# Mutating a nanobody against shikimate kinase

The target is shikimate kinase, or possibly one domain of it, from an unclassified member of Candidatus Omnitrophota.

Target sequence: MKNIYLVGFMGTGKTTVGKLLSQSLNKRFVETDELIEKREGKKIVDIFAHYGEPYFRKVEKEVLRKVANQSDLVVSCGGGIVIDEENVRLLKTTGVMICLTADVECIYERTKKYTHRPLLNVDDPIKRIKELILKREPFYKKADYFVDTSLLSCEEVVKKIVEILKDAQIIPNSS

Starting nanobody, numbered sequentially along the chain: QVQLQESGGGLVQPGGSLRLSCAASGTIIRYKAMGWYRQAPGKERELVASIASVRYIEYAESVEGRFTISRDNVKNTLYLQMNSLKPEDTAMYYCRDRSSQSWGQGTQVTVSS

Modelled complex:
């Protein structure tokens, strides 16, 4: 089975949806940010603080390459993984790239209590979210499929992803 | 085996309206990045409007405010509502499934007095 890559901005539900989806498909689940933390022995926030973003992006790319050499995975991708065009190409050539979206208000409500995310620890987090989404939009738009999560439960999102996987012929249409 | 069939083109007066349809089969367009493109005589094909989700809708500057892209998930059909049409909008209009890179055959829109 080709890998299933969930991409999208933070707060769109990639990890929760990915876990539920992997359980529904009886497939392995991985999260790229978690793999980075295990490799570096540090939390994401500490990697940024100690080594900076260019280092984080290098490690992220190396982790993604290892994930992409495997198969039968449901992968929750870090929110910024799409900034690198080589990463996007790798996602699309080794699996199906599904972008989860949500409105800015929904993202803010889901993420406002996580002060460890340095990108949102600012005076106007809504404005910052809008700015980051705009910068990343050209890369997210390269995904194969899109699911808006704003008004849906995680279970409802998984059902829509299963429809996508049947349409993409990743799983059988008749089961 | 994605098939895209455009319809709704025709001859219309300046200031008039048309609605283009693109019926899709062999795929579910609800979850895909879809687009309308146009090609005027002697010009390259250009993006007119695209929709990836309710969050990712894009218009060419020349049509913004006049054209609206939408889709009907039940009919599996993409639409382009074209209002306040100008002679410069005269072109062959194409539907595209950007995920599979499939194109329809096109529908002609002609805006003239």

All structures and outcomes here are computed predictions of the binding interface, and none is measured.

## Mutant 1: tyrosine 56 to glutamate

In the starting design, the first reference, Tyr56 in the binder's CDR2 loop lies against target Thr101, Glu137, Tyr140, Lys141 and Phe146. With glutamate there, the binder is predicted to hold the target less firmly, so the reference stays.

Of those partners, Glu56 keeps only Thr101. A short, charged side chain probably cannot cover the surface that the ring did, and target Glu137 may also repel it.

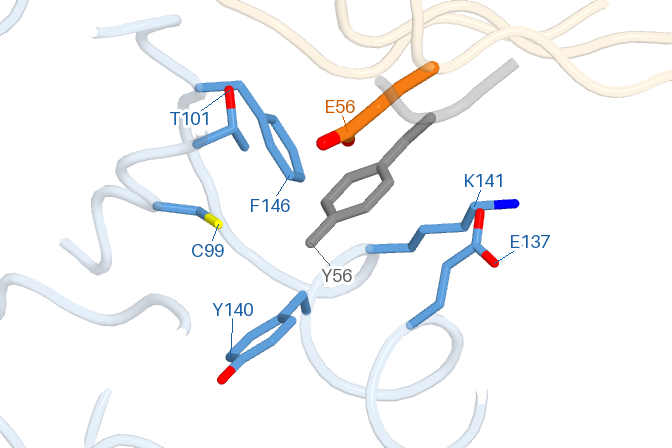
Tyrosine 56 to glutamate, with the old side chain gray, the new one orange, and target residues including Thr101, Glu137 and Phe146 blue. Here and below, any dashes link polar atoms that lie close in one sampled model; the discussion ignores those that don't recur across predictions.

## Mutant 2: isoleucine 28 to threonine, arginine 55 to lysine

Binder Ile28, in CDR1, touches target Asp167 and makes a backbone hydrogen bond to it. Binder Arg55, in CDR2, forms a salt bridge with target Asp148, hydrogen-bonds to Ser150 and rests against Thr101 and Asp103. What this pair does to predicted binding is reduce it sharply, and neither mutation is kept.

The binder cannot be placed reliably on the target. Lysine may be a poor substitute for arginine's broad hydrogen-bonding tip, but either mutation could be responsible.

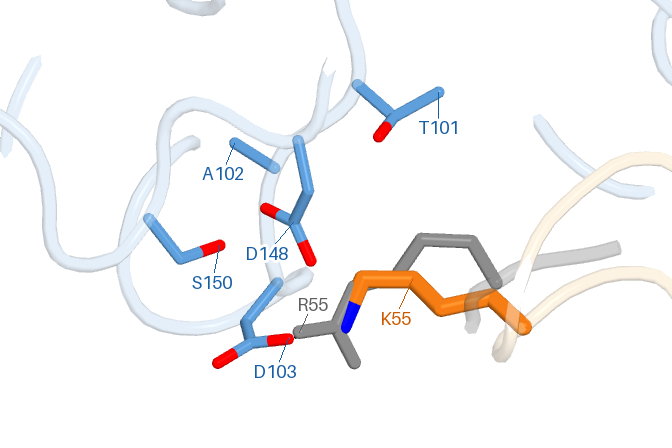
Arginine 55 to lysine, with target Thr101, Asp103, Asp148 and Ser150.

## Mutant 3: tyrosine 31 to valine

Tyr31, in the binder's CDR1, nestles among target Tyr145, Lys160, Glu163 and Ile164. It hydrogen-bonds to Glu163, and its backbone pairs with that of target Phe146. For modelled binding, valine is highly detrimental, and tyrosine stays.

No trustworthy arrangement of the complex emerges. Valine is probably too small to fill the site, and it has no hydroxyl to offer the glutamate.

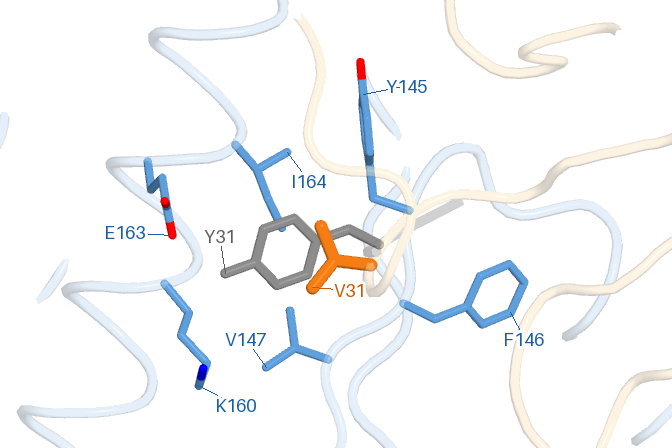
Tyrosine 31 to valine, with target Tyr145, Phe146, Lys160, Glu163 and Ile164.

## Mutant 4: isoleucine 28 to arginine, tyrosine 56 to methionine

Binder Ile28 sits against target Asp167, while binder Tyr56 covers the patch around target Phe146. With both mutations, the binder is expected to bind more avidly, and this mutant becomes the reference.

Arg28 still touches Asp167, though without the backbone hydrogen bond, and Met56 keeps the ring's partners except target Tyr140. Binder Arg30 gains a salt bridge to Asp167 and contact with target Glu163, and binder Ala33 reaches Phe146, while some contacts elsewhere lapse. Methionine plausibly preserves nonpolar packing that glutamate could not, and Arg28 may help CDR1 settle differently. Neither mutation can take the credit alone.

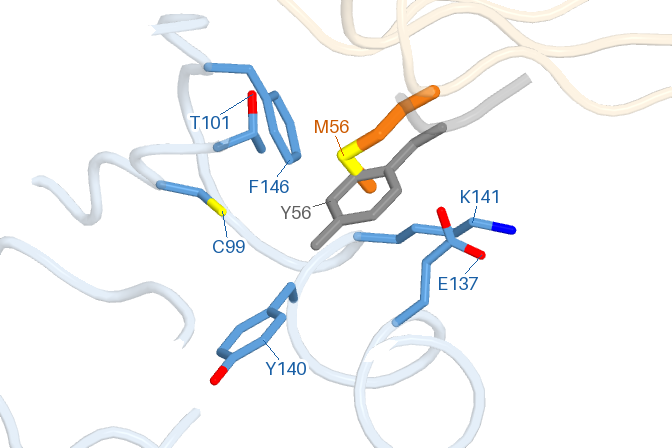
Tyrosine 56 to methionine, with target Thr101, Glu137, Lys141 and Phe146.

## Mutant 5: lysine 32 to arginine

Lys32, in the binder's CDR1, leans on target Tyr145. The short version for arginine: likely no change in predicted binding. The reference keeps lysine.

Arg32 retains the contact and adds a hydrogen bond to Tyr145. That bond may only repay the cost of giving up bonds to water.

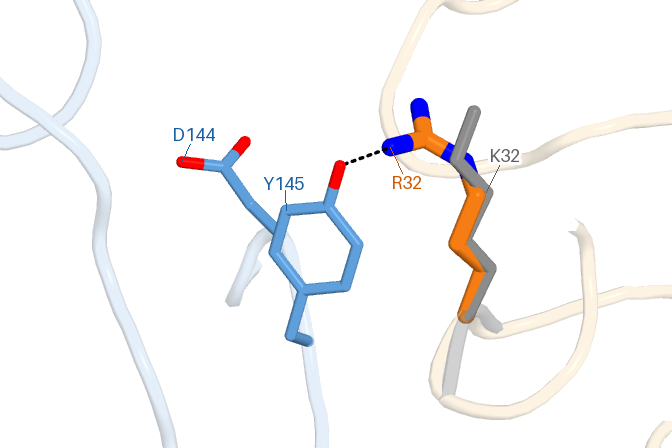
Lysine 32 to arginine, with target Asp144 and Tyr145.

## Mutant 6: serine 53 to threonine

Ser53, in the binder's CDR2, only grazes target Thr101. With threonine, the binder is predicted to hold the target more firmly, and the mutation joins the reference.

Thr53 fits against target Phe146 and Asp148. Its extra methyl group probably fills a small gap, which appears to outweigh the loss of binder Arg55's hydrogen bond to target Ser150 and binder Met56's contact with Thr101.

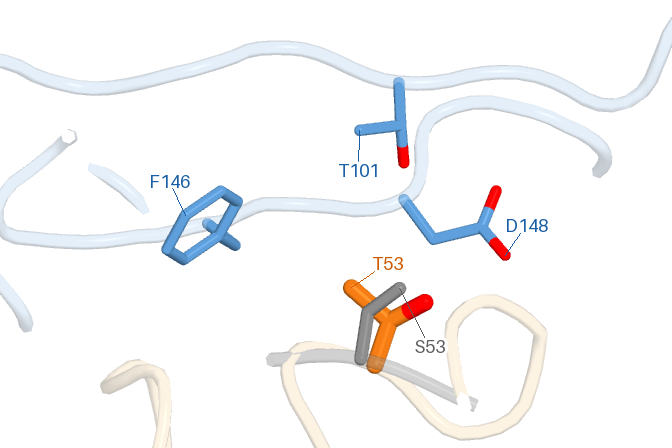
Serine 53 to threonine, with target Thr101, Phe146 and Asp148.

## Mutant 7: arginine 30 to histidine, lysine 32 to phenylalanine

In the binder's CDR1, Arg30 forms salt bridges with target Glu163 and Asp167, and Lys32 lies along target Tyr145. The computed effect of this pair is to reduce binding greatly, so the reference is unchanged.

The prediction settles on no dependable binding position. Histidine, shorter and mostly uncharged, is unlikely to sustain the salt bridges, but its effect cannot be separated from that of the bulky phenylalanine.

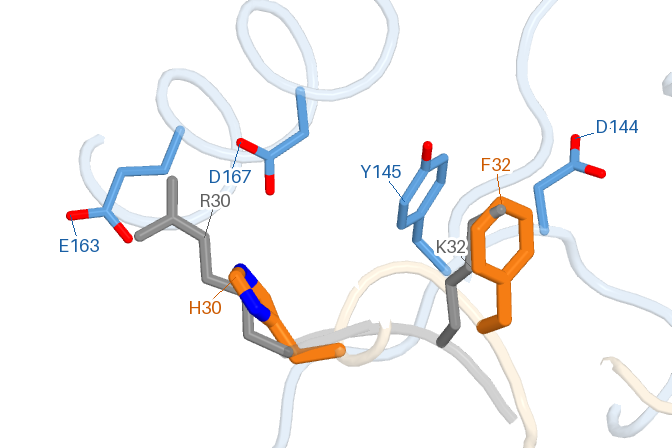
Arginine 30 to histidine and lysine 32 to phenylalanine, laid onto the reference's pose, with target Tyr145, Glu163 and Asp167.

## Mutant 8: arginine 28 to tryptophan

Binder Arg28 rests against target Asp167. For predicted binding, tryptophan is strongly detrimental, and arginine stays.

Trp28 still touches Asp167 and makes a backbone hydrogen bond to it, and binder Thr27 also bonds to that aspartate. However, binder Arg30 loses its packing on target Glu163 and its salt bridges to Glu163 and Asp167. The pattern resembles the start, with isoleucine at 28, suggesting that this position matters largely through how it sets up Arg30.

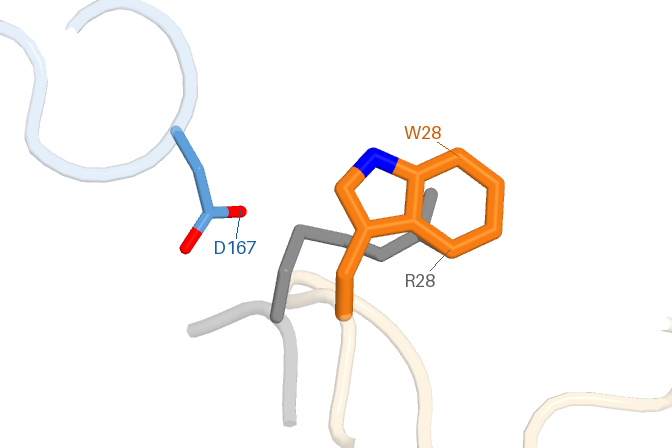
Arginine 28 to tryptophan, with target Asp167.

## Mutant 9: alanine 33 to leucine

Ala33, in the binder's CDR1, touches target Phe146. With leucine, the model has the binder binding more avidly, and this mutant becomes the reference.

Leu33 keeps Phe146 and also reaches target Lys141. The larger side chain probably buries more nonpolar surface against the aromatic ring and the lysine's hydrocarbon stem.

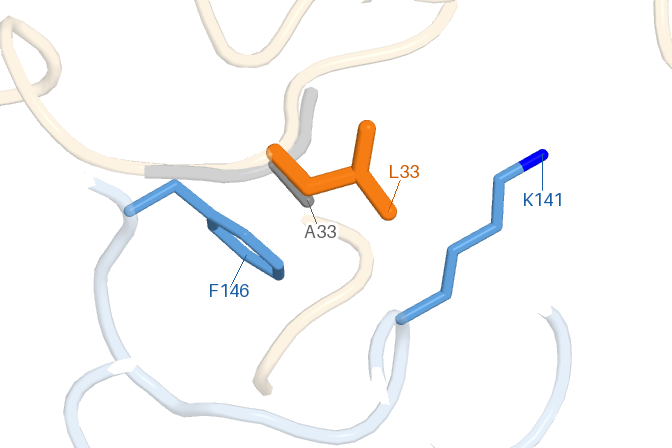
Alanine 33 to leucine, with target Lys141 and Phe146.

## Mutant 10: valine 54 to alanine, serine 99 to lysine

Binder Val54, in CDR2, has no lasting contact with the target, while binder Ser99, in CDR3, touches target Asp144. In short, the pair likely leaves computed binding unchanged, and neither mutation is carried forward.

Ala54 also finds no consistent partner. Lys99 adds a salt bridge to Asp144, perhaps offset by the cost of ordering and dehydrating a flexible side chain. The mutations could also cancel each other.

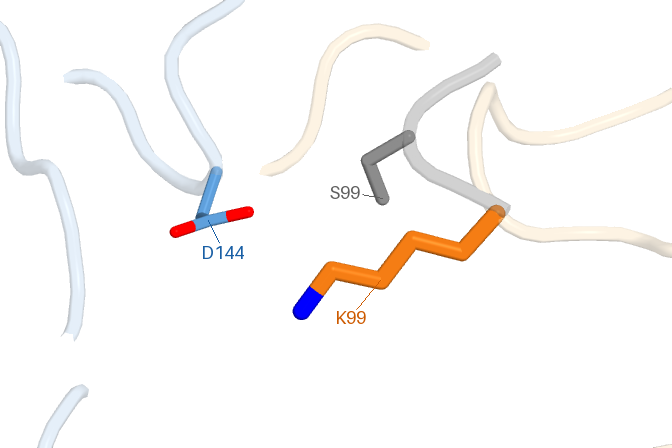
Serine 99 to lysine, with the old binder laid onto the new pose beside target Asp144.

## Mutant 11: tyrosine 31 to arginine

Binder Tyr31 sits among target Tyr145, Lys160, Glu163 and Ile164, hydrogen-bonded to Glu163 and the Phe146 backbone. With arginine, the binder is predicted to hold the target far less firmly. Tyrosine stays.

As with valine, the complex is too uncertain for contacts to be read. Since both a small nonpolar residue and a long charged one fare badly, the site probably depends on tyrosine's flat ring, its hydroxyl, or both.

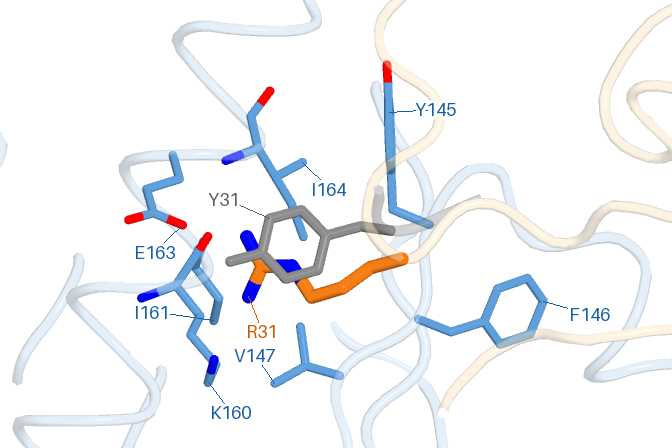
Tyrosine 31 to arginine, laid onto the reference's pose, with target Tyr145, Lys160, Glu163 and Ile164.

## Mutant 12: lysine 32 to arginine

Binder Lys32 still leans on target Tyr145, now in a reference carrying Leu33 and Thr53. What arginine does to modelled binding is essentially nothing, and lysine is retained.

Arg32 again hydrogen-bonds to Tyr145, and binder Ser99 gains hydrogen bonds to the backbone of target Ala143 and Asp144. Extra polar contacts along this stretch seem to be worth little.

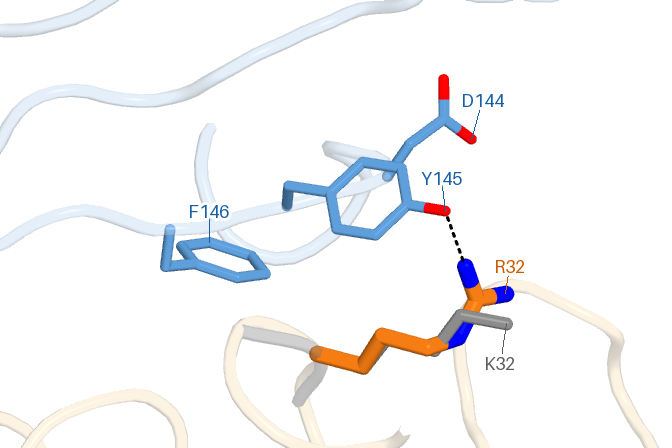
Lysine 32 to arginine, with target Asp144, Tyr145 and Phe146.

## Mutant 13: arginine 30 to tyrosine

Binder Arg30 lies against target Glu163 and pairs its charge with Glu163 and Asp167. For predicted binding, tyrosine is detrimental, and the reference stands.

Tyr30 merely brushes target Lys160. Binder Arg28 picks up a salt bridge to Glu163 and binder Thr27 a hydrogen bond to Asp167, while binder Arg55 loses its packing against target Asp148. The new contacts apparently do not replace an arginine spanning both acids.

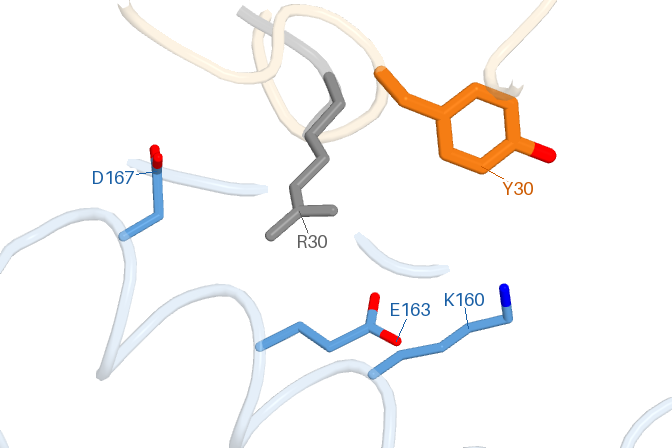
Arginine 30 to tyrosine, with target Lys160, Glu163 and Asp167.

## Mutant 14: glutamate 58 to aspartate

Glu58, in the binder's CDR2, forms a salt bridge with target Lys141. With aspartate, the prediction is that the binder may well bind just as before. Glutamate stays.

Asp58 keeps the salt bridge, which probably explains the tolerance. It also lies near the negative charge of target Glu137, with no evident net penalty.

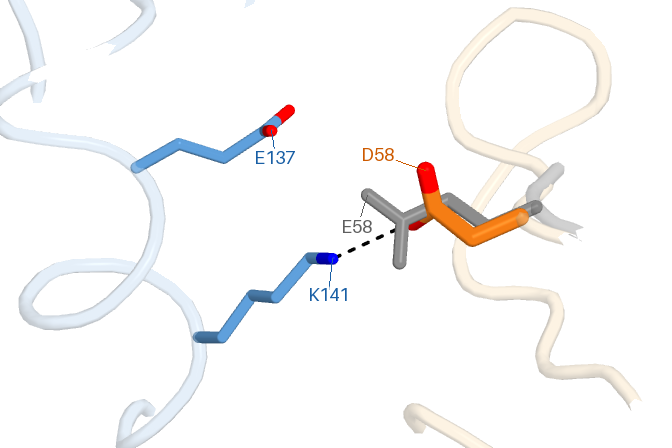
Glutamate 58 to aspartate, with target Glu137 and Lys141.

## Mutant 15: arginine 30 to lysine

Binder Arg30 bridges target Glu163 and Asp167, a helical turn apart. The short version for lysine: likely worse binding in the model, so arginine stays.

Lys30 makes neither salt bridge and sits near the positive charge of target Lys160. Gains elsewhere, including a salt bridge from binder Arg28 to Asp167, do not make up the difference. Charge alone seems insufficient, and arginine's reach and forked tip probably matter too.

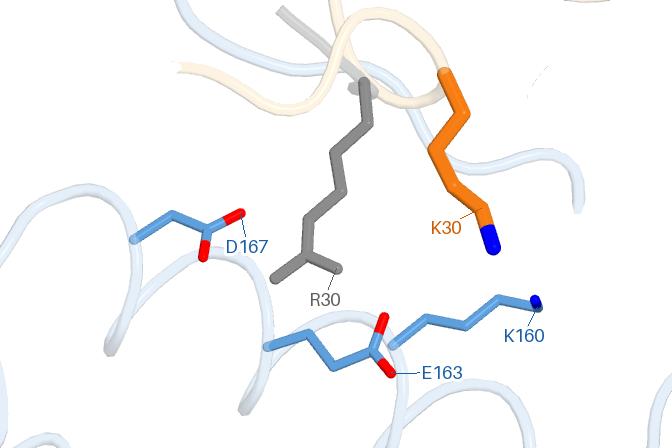
Arginine 30 to lysine, with target Lys160, Glu163 and Asp167.

## The final design

The best design is mutant 9, predicted to bind far better than the start, with a confidently modelled interface. It carries isoleucine 28 to arginine, alanine 33 to leucine, serine 53 to threonine and tyrosine 56 to methionine.

Final sequence: QVQLQESGGGLVQPGGSLRLSCAASGTRIRYKLMGWYRQAPGKERELVASIATVRMIEYAESVEGRFTISRDNVKNTLYLQMNSLKPEDTAMYYCRDRSSQSWGQGTQVTVSS

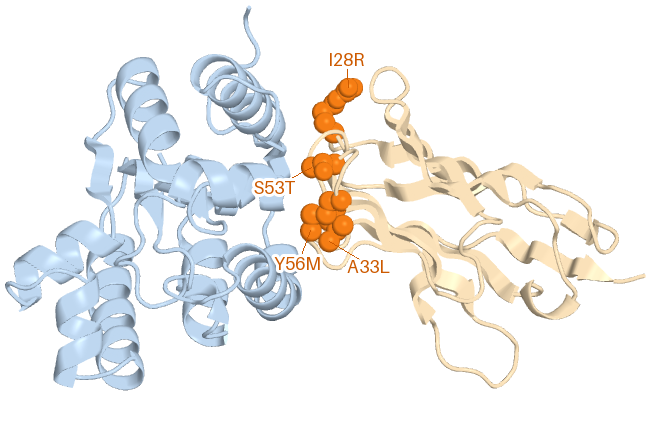
The whole final complex, with the target pale blue, the binder pale orange and the side chains that differ from the start as orange spheres.

## What this target wants from a binder

In the binder's CDR1, the predictions favor tyrosine at 31, lodged between the target's Tyr145 strand and the helix bearing Lys160, Glu163 and Ile164. They favor arginine at 30 to span target Glu163 and Asp167, and arginine at 28, which seems to support that arrangement.

Around target Phe146 and Lys141, they favor snug, largely nonpolar packing from binder Leu33 and Thr53. Binder Met56 fits here too, although its own contribution is not isolated. At the edges, binder Arg55 pairs with target Asp103 and Asp148, and either acidic residue at binder position 58 can pair with Lys141.

The predictions argue against replacing binder Tyr31 or Arg30, even with lysine for the latter, and against tryptophan at 28 or glutamate at 56. Added polar bonds to target Ala143, Asp144 and Tyr145 bring no clear computed gain, whereas slightly fuller packing near Phe146 does.